# Refining a minibinder against a Streptomyces family I36 peptidase inhibitor

The target is a Streptomyces protein of peptidase inhibitor family I36, or possibly one domain of it.

Target sequence: MKHSEPMRSALFAGVLVLAALATTQTAQAAPSSTNATCPSNAICLWTGVSYSGAQYNWTGGYKDLPAAWRDHSYSFIANRSGAFIDWSGGQKTCRSVSKGHYAARYDTGFGKKIDAVGDNC

Starting binder: GEDDDDGVHFMPSPSQIVEIGLAMYRNNKSLSASEVREMVKDMLKNVSASELPEVLAKLKKLLAEEEQ

A model of the two together, with the target as the first chain:
């Protein structure tokens, strides 16, 4: 007797199980503590002031921000250049961001309006 | 109008980078002091090598005080 009758299903299930096991076992071992907080190729945005709350790391390309950061990115560190974009009623407002820019309190500025991040305006 | 971007600063000094690290440590309880020190080291890459040991020693002391 061979395992031929469930081969397609068993292979799919076996492959999915192996993929799930591979992804779950290696996650903690790969990330070292170096550069984990705001990578050198990223703009990092926090939902709270003074780098508190949830952190979103952007490394390039146009991205709509996840919901928690939309209109609510209250601090940031820019280790690379980019742009912050607000879309309101089809109207675009944009802020160029240079490497070296940062804000501990961005709830007083564009952080209350931001919807997306991109490489430039 | 209101196009100025309040709260944004450019090119943090070494002491401001230490302040950023302390703020992150205070406000992100899942971060270890070691993780904060490594981030600060990366932000200080453009600072002269002669300033780096003094700044890191100050940060280490301040992070130890925050752990209490």
């Amino acid at each position: 007797m061979k395992h031929s009758e469930p081969m397609r299903s068993a292979l799919f299930a076996g492959v999915l199980v192996l993929a799930a096991l591979a992804t779950t076992q290696t996650a903690q071992a790969a990330p070292s503590s170096t550069n984990a907080t705001c990578p050198s190729n990223a703009i990092c945005l926090w939902t709270g002031v003074s780098y508190s709350g949830a952190q979103y790391n952007w490394t390039g390309g146009y991205k709509d921000l996840p919901a928690a950061w939309r209109d609510h990115s209250y601090s940031f560190i820019a280790n690379r250049s980019g742009a912050f974009i607000d879309w309101s009623g089809g109207q675009k407002t944009c802020r160029s961001v240079s490497k070296g820019h940062y804000a501990a309190r961005y709830d007083t500025g564009f952080g209350k309006k931001i919807d997306a991040v991109g490489d430039n305006c | 109008g209101e196009d100025d971007d309040d709260g944004v600063h450019f090119m943090p000094s070494p002491s401001q980078i230490v302040e950023i690290g302390l703020a992150m440590y205070r406000n992100n309880k899942s971060l270890s002091a070691s993780e904060v020190r490594e981030m600060v080291k990366d932000m200080l890459k453009n600072v002269s090598a002669s300033e780096l040991p003094e700044v890191l020693a100050k940060l280490k002391k301040l992070l130890a005080e925050e752990e209490q």

All structures and outcomes here are computed predictions, not measurements, and real binding may differ.

## 1. N27H

Asn27, in the binder's first helix, hydrogen-bonds to the backbone of target Ser50 and rests against Ser52. With histidine there, predicted affinity is far lower than for the starting design, our incumbent. The variant has no reliable pose, perhaps because a bulkier ring cannot reproduce the amide's hydrogen-bond geometry.

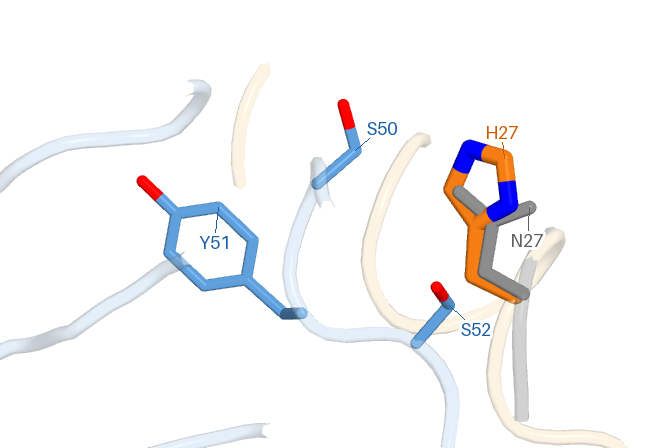
N27H laid onto the incumbent's pose, with the old side chain gray, the new one orange, and target Ser50, Tyr51 and Ser52 blue. Here and below, any dashes link polar atoms that lie close in one sampled model; only those that persist from model to model count as bonds in the text.

## 2. D3W and I20W

Binder loop residue Asp3 grazes target Arg95, while Ile20, in the first helix, lies against target Tyr51 and Tyr102. Making both tryptophan lowers predicted affinity, and the incumbent stays. The binder's placement becomes uncertain. An indole may fit poorly against the tyrosines, but either change could be responsible.

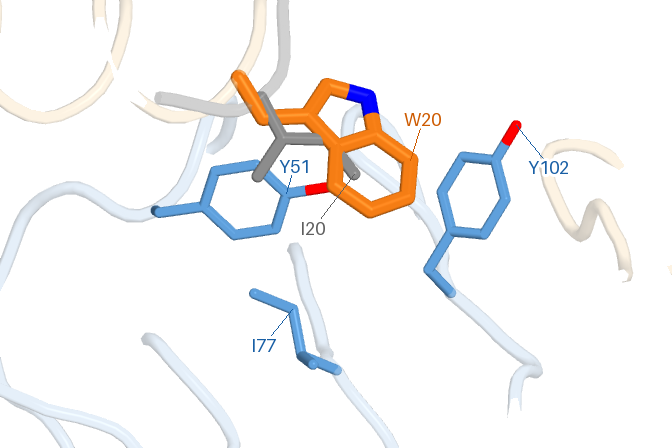
I20W beside target Tyr51, Ile77 and Tyr102.

## 3. I20L and L31N

Here the binder's Ile20 becomes its isomer leucine, and Leu31, a loop residue touching target Thr37, becomes asparagine. Predicted affinity is much lower, and no dependable pose emerges. Altered branching against the tyrosines could explain this, as could the loss of a nonpolar contact at Thr37.

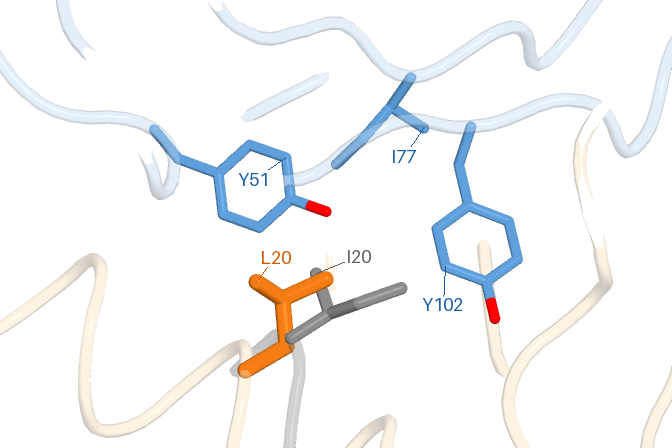
I20L laid onto the incumbent's pose, near target Tyr51, Ile77 and Tyr102.

## 4. D5Q and G7L

In the binder's N-terminal loop, Asp5 lies against target Arg95 and Tyr106, hydrogen-bonding to Tyr106 and the Phe110 backbone. Binder Gly7 skims target Tyr102 through Arg105. Predicted affinity is about the same after both changes, so neither is kept.

Gln5 has no lasting contact, and Leu7 only brushes the surface. Binder Asp4 gains a salt bridge to target Arg95, which suggests that a neighboring acid can compensate in this loop.

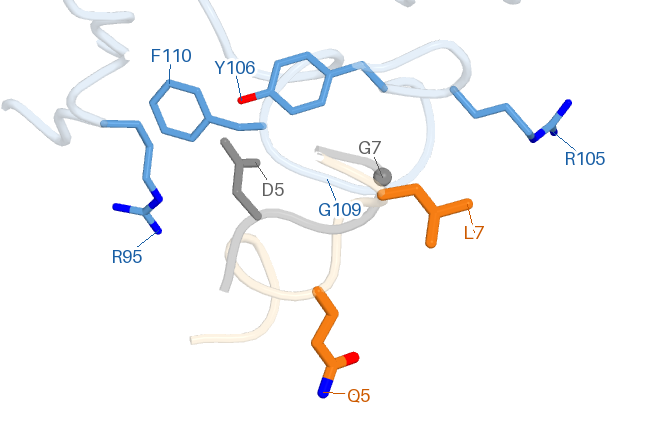
D5Q and G7L with target Arg95, Arg105, Tyr106 and Phe110.

## 5. F10A and N28Q

Both positions lie in binder loops: Phe10 covers target Gly100 and His101, and Asn28 hydrogen-bonds to the backbone of target Tyr51. This variant has lower predicted affinity and is dropped. Its pose is unresolved. Removing the ring may cost packing, or lengthening the amide may misplace the hydrogen bond.

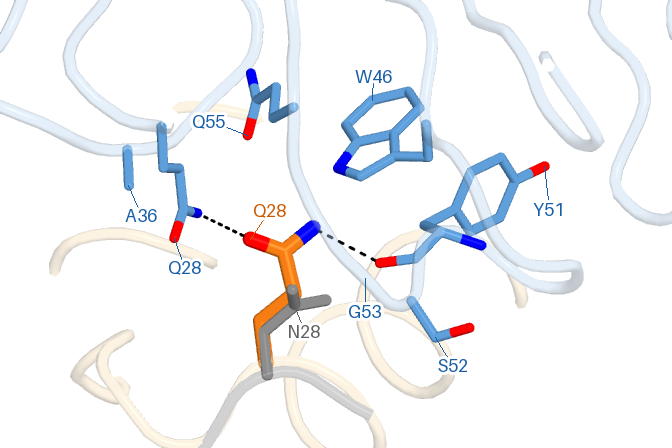
The binder's N28Q change near target Trp46, Tyr51 and Ser52.

## 6. V8I and L31S

Val8, in the binder's N-terminal loop, nestles among target Phe76, His101 and Tyr106, and binder Leu31 touches target Thr37. Isoleucine and serine at these positions give far lower predicted affinity, with no trustworthy placement. The extra carbon may crowd the aromatic cluster, although this pair cannot separate that effect from the loss of leucine.

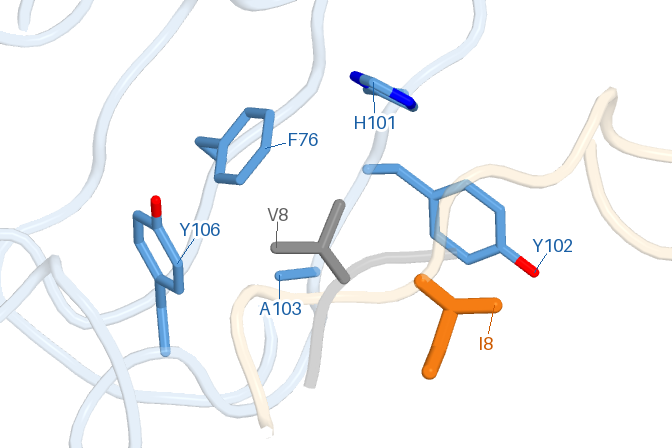
V8I laid onto the incumbent's pose, among target Phe76, His101 and Tyr106.

## 7. I20H

Only the binder's Ile20, against target Tyr51 and Tyr102, changes here. Predicted affinity falls sharply, and the complex is no longer well defined. The likely reason is that the tyrosines favor isoleucine's nonpolar, branched shape over a flat, polar imidazole.

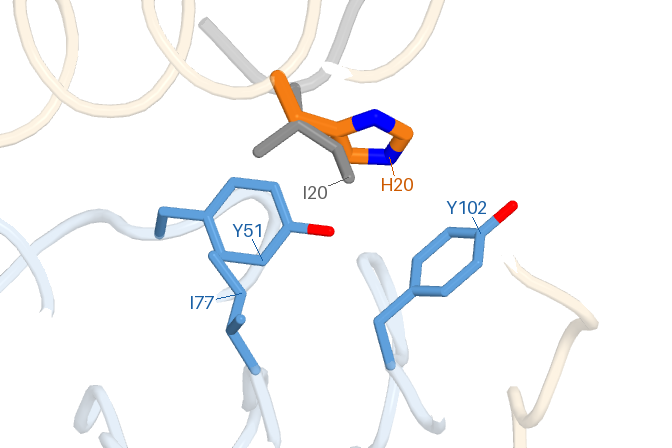
I20H laid onto the incumbent's pose, beside target Tyr51, Ile77 and Tyr102.

## 8. H9R

Binder loop residue His9 leans on target Tyr102, and their backbones share a hydrogen bond. Arginine gives higher predicted affinity, making this variant the incumbent.

Arg9 keeps both interactions, so the contacts do not explain the gain. Its guanidinium might interact favorably with the tyrosine ring.

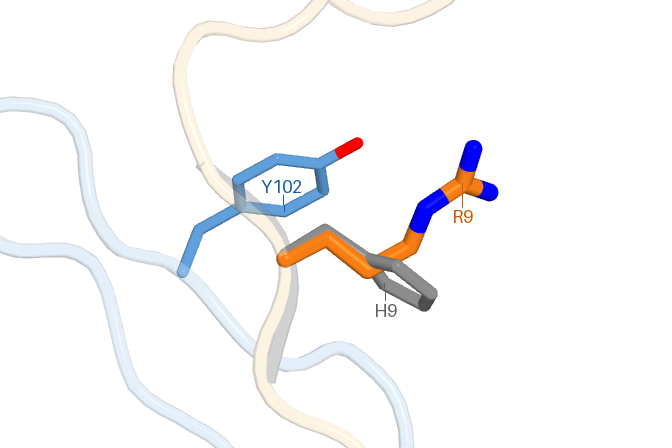
H9R next to target Tyr102.

## 9. V8E and R9Y

Glutamate replaces binder Val8 amid target Phe76, His101 and Tyr106, while tyrosine replaces the new Arg9 beside target Tyr102. The result is far lower predicted affinity and no credible pose. Pushing a carboxylate among aromatic rings is probably costly because it must shed water, though losing the arginine may also matter.

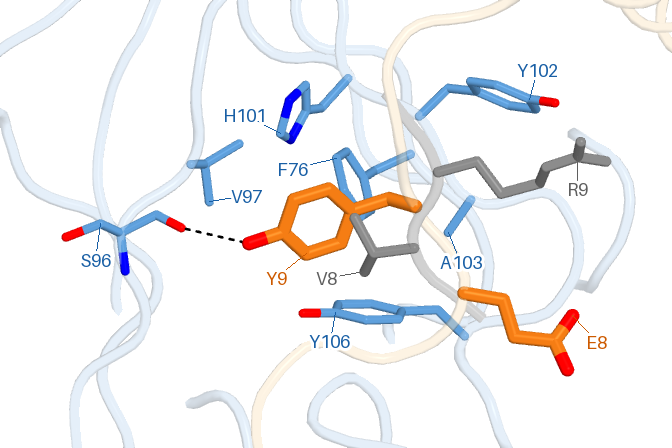
V8E and R9Y with target Phe76, His101, Tyr102 and Tyr106.

## 10. D5K

This change reverses the charge of binder Asp5, which contacts target Arg95, Tyr106 and the Phe110 backbone. Predicted affinity is lower, so aspartate stays.

Lys5 finds no stable partner, while binder Asp6 forms a salt bridge with target Arg95 and meets Tyr106. Since the variant containing neutral Gln5 is tolerated, the added positive charge near Arg95 is a plausible cause.

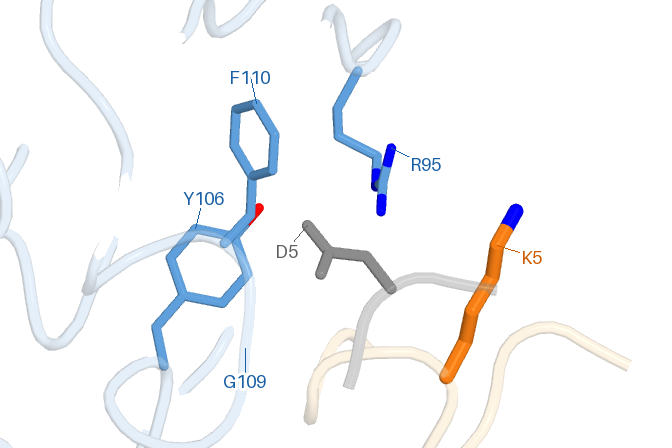
D5K near target Arg95, Tyr106 and Phe110.

## 11. G7Y and V8L

Two adjacent binder residues grow: Gly7, lightly touching target Tyr102 through Arg105, and Val8, in the target's aromatic cluster. Predicted affinity drops far below the incumbent's, and the binder cannot be placed reliably. Leucine may not fit the space valine fills, or tyrosine may restrict a loop that glycine leaves flexible.

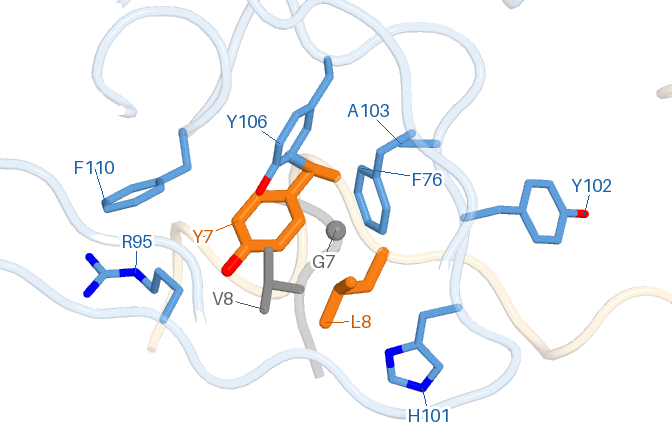
G7Y and V8L with target Phe76, His101, Tyr102 and Tyr106.

## 12. V8T and M24F

Threonine swaps one methyl of binder Val8 for a hydroxyl in the aromatic cluster. Phenylalanine replaces Met24, which reaches from the first helix to target Trp46 and Tyr51. Together they make predicted affinity much lower and leave the pose uncertain. The hydroxyl may lack a partner, or the rigid ring may fail to fit where methionine bends.

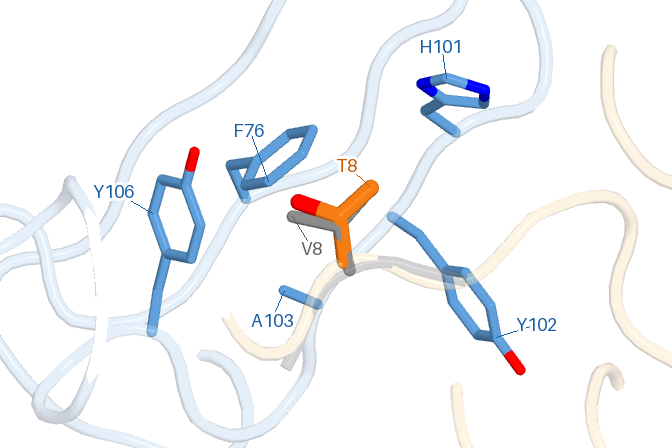
V8T among target Phe76, His101 and Tyr106.

## 13. V8Q and I20T

Polar side chains replace binder Val8, against target Phe76, His101 and Tyr106, and binder Ile20, against target Tyr51 and Tyr102. Predicted affinity is far lower, with no convincing complex. Weaker hydrophobic packing is a reasonable inference, although each change's share is unknown.

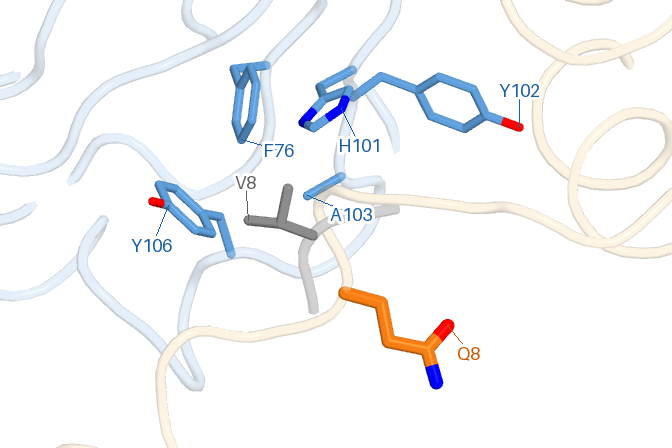
V8Q beside target Phe76, His101 and Tyr106.

## 14. I20K

Lysine takes the place of binder Ile20 against the two target tyrosines. This single change lowers predicted affinity greatly and leaves no reliable pose. A flexible, charged chain probably substitutes poorly for a compact hydrocarbon, in keeping with the histidine result.

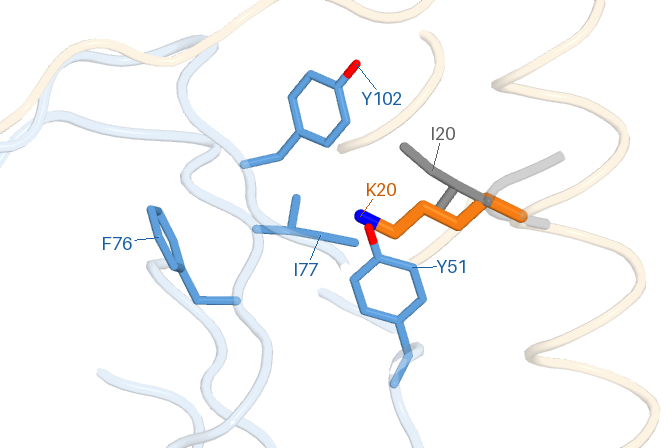
I20K laid onto the incumbent's pose, with target Tyr51, Phe76, Ile77 and Tyr102.

## 15. V8I

Isoleucine now replaces binder Val8, among target Phe76, His101 and Tyr106, with no accompanying change. Predicted affinity is far lower, and the placement is doubtful. One added carbon is therefore enough for a large predicted loss, even without L31S. Both side chains are nonpolar and beta-branched, which points to a tight size limit.

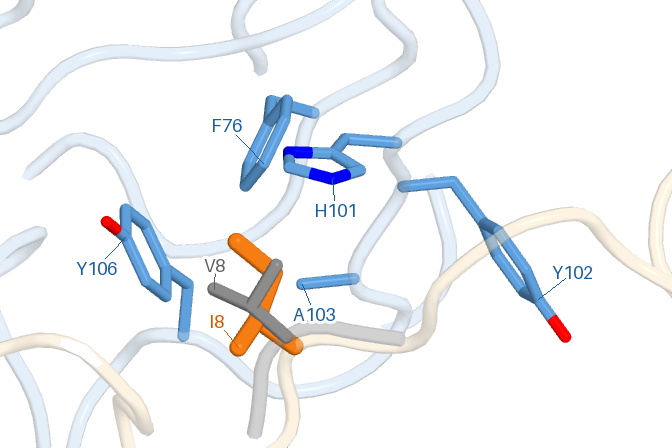
V8I with target Phe76, His101 and Tyr106.

## 16. A23T and E35Q

Ala23, in the binder's first helix, sits against target Tyr51, and Glu35, in the second, just reaches target Thr37. With threonine and glutamine, predicted affinity is higher. Both changes join H9R in the incumbent.

Thr23 rests on target Ser50, Gln35 grazes target Ala36, and binder Asp42 gains a contact with target Ser40. The helices may seat better, or removing a charge may help, but neither change is tested alone.

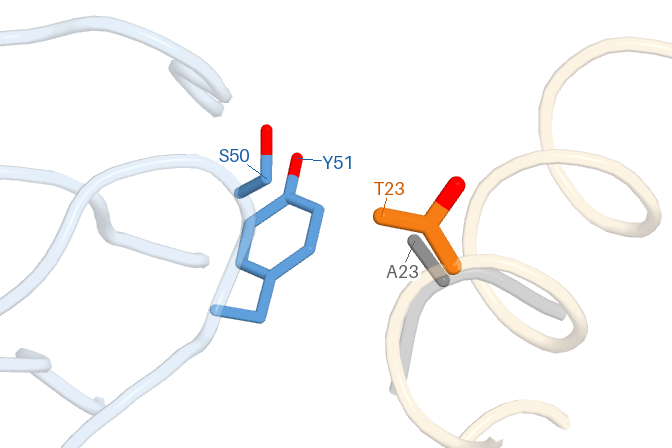
A23T beside target Ser50 and Tyr51.

## 17. F10S and Q16D

In the incumbent, Phe10 lies against target His101, and Gln16, in the first helix, hydrogen-bonds to target Tyr102. Serine and aspartate leave predicted affinity essentially unchanged, and the incumbent stands.

Ser10 still meets His101, but Asp16 hardly reaches Tyr102. Binder Pro12, Ile20 and Thr23 gain contacts with target Gly100, Ile77 and Tyr51, respectively. Meanwhile binder Met11 loses its backbone hydrogen bond to Gly100, and binder Asp42 and Met43 leave target Ser40 and Ile77. These shifts may cancel, and the ring at position 10 appears dispensable in this setting.

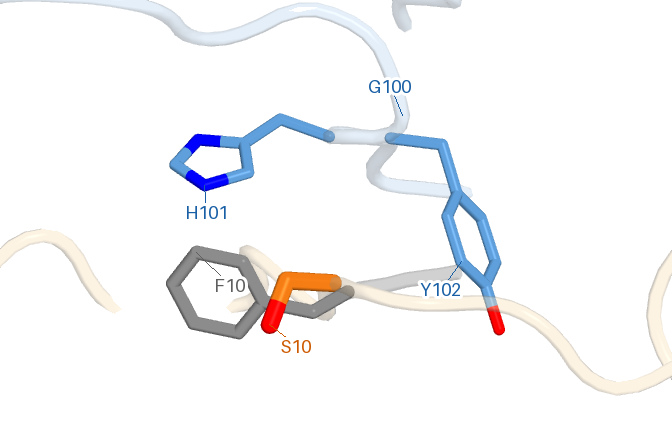
F10S with target Gly100, His101 and Tyr102.

## 18. Q16D and M43Q

Aspartate again replaces binder Gln16, the hydrogen-bond partner of target Tyr102. Glutamine replaces Met43, which touches target Ile77 from the second helix. Predicted affinity is higher, and this variant becomes the incumbent.

Asp16 keeps the bond to Tyr102, and Gln43 makes one to target Asn79, although binder Asp6 loses contact with target Thr108. The new pairing of amides may supply the gain, but Asp16 could also contribute.

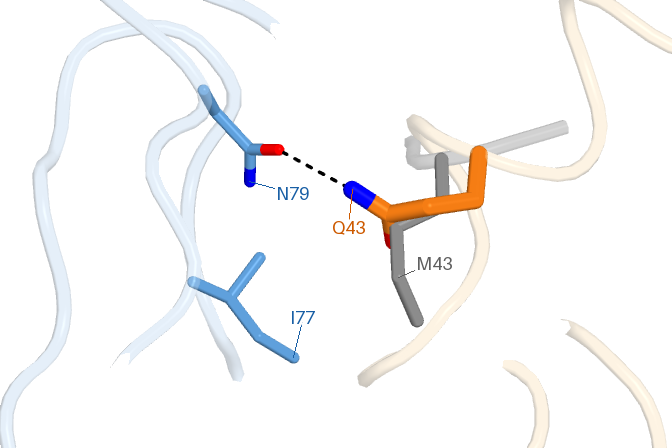
M43Q near target Ile77 and Asn79.

## The resulting design and what the target favors

Variant 18 is the best overall, carrying H9R, Q16D, A23T, E35Q and M43Q. Its predicted affinity is far higher than the starting design's, and its interface is modelled with confidence.

Final binder: GEDDDDGVRFMPSPSDIVEIGLTMYRNNKSLSASQVREMVKDQLKNVSASELPEVLAKLKKLLAEEEQ

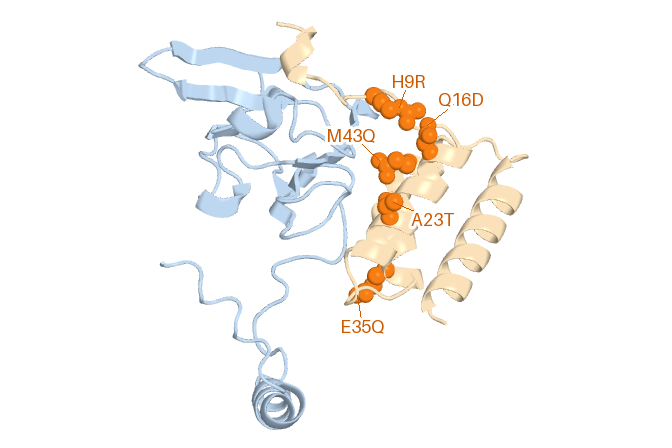
The final complex, with the target pale blue, the binder pale orange and side chains that differ from the start as orange spheres.

The predictions favor closely fitted nonpolar side chains at two aromatic patches: binder Val8 against target Phe76, His101 and Tyr106, and binder Ile20 against target Tyr51 and Tyr102. Every variant that alters either has lower predicted affinity, and single changes implicate both positions. Binder Asn27, a small amide bonded to the backbone of target Ser50, is strongly preferred to histidine. Binder Met24, Asn28 and Leu31 also seem worth keeping, though they are only changed in pairs.

Along the binder's N-terminal loop, the predictions favor arginine over histidine at position 9, with the backbones of Arg9 and Met11 bonded to target Tyr102 and Gly100. An acid near target Arg95 also appears useful. On the binder's helices, they favor the polar pairs Thr23 with Gln35, and Asp16 with Gln43.

The changes they argue against most clearly are extra bulk, and probably polarity, at binder position 8, polar or positive side chains at 20, histidine at 27 and lysine at 5.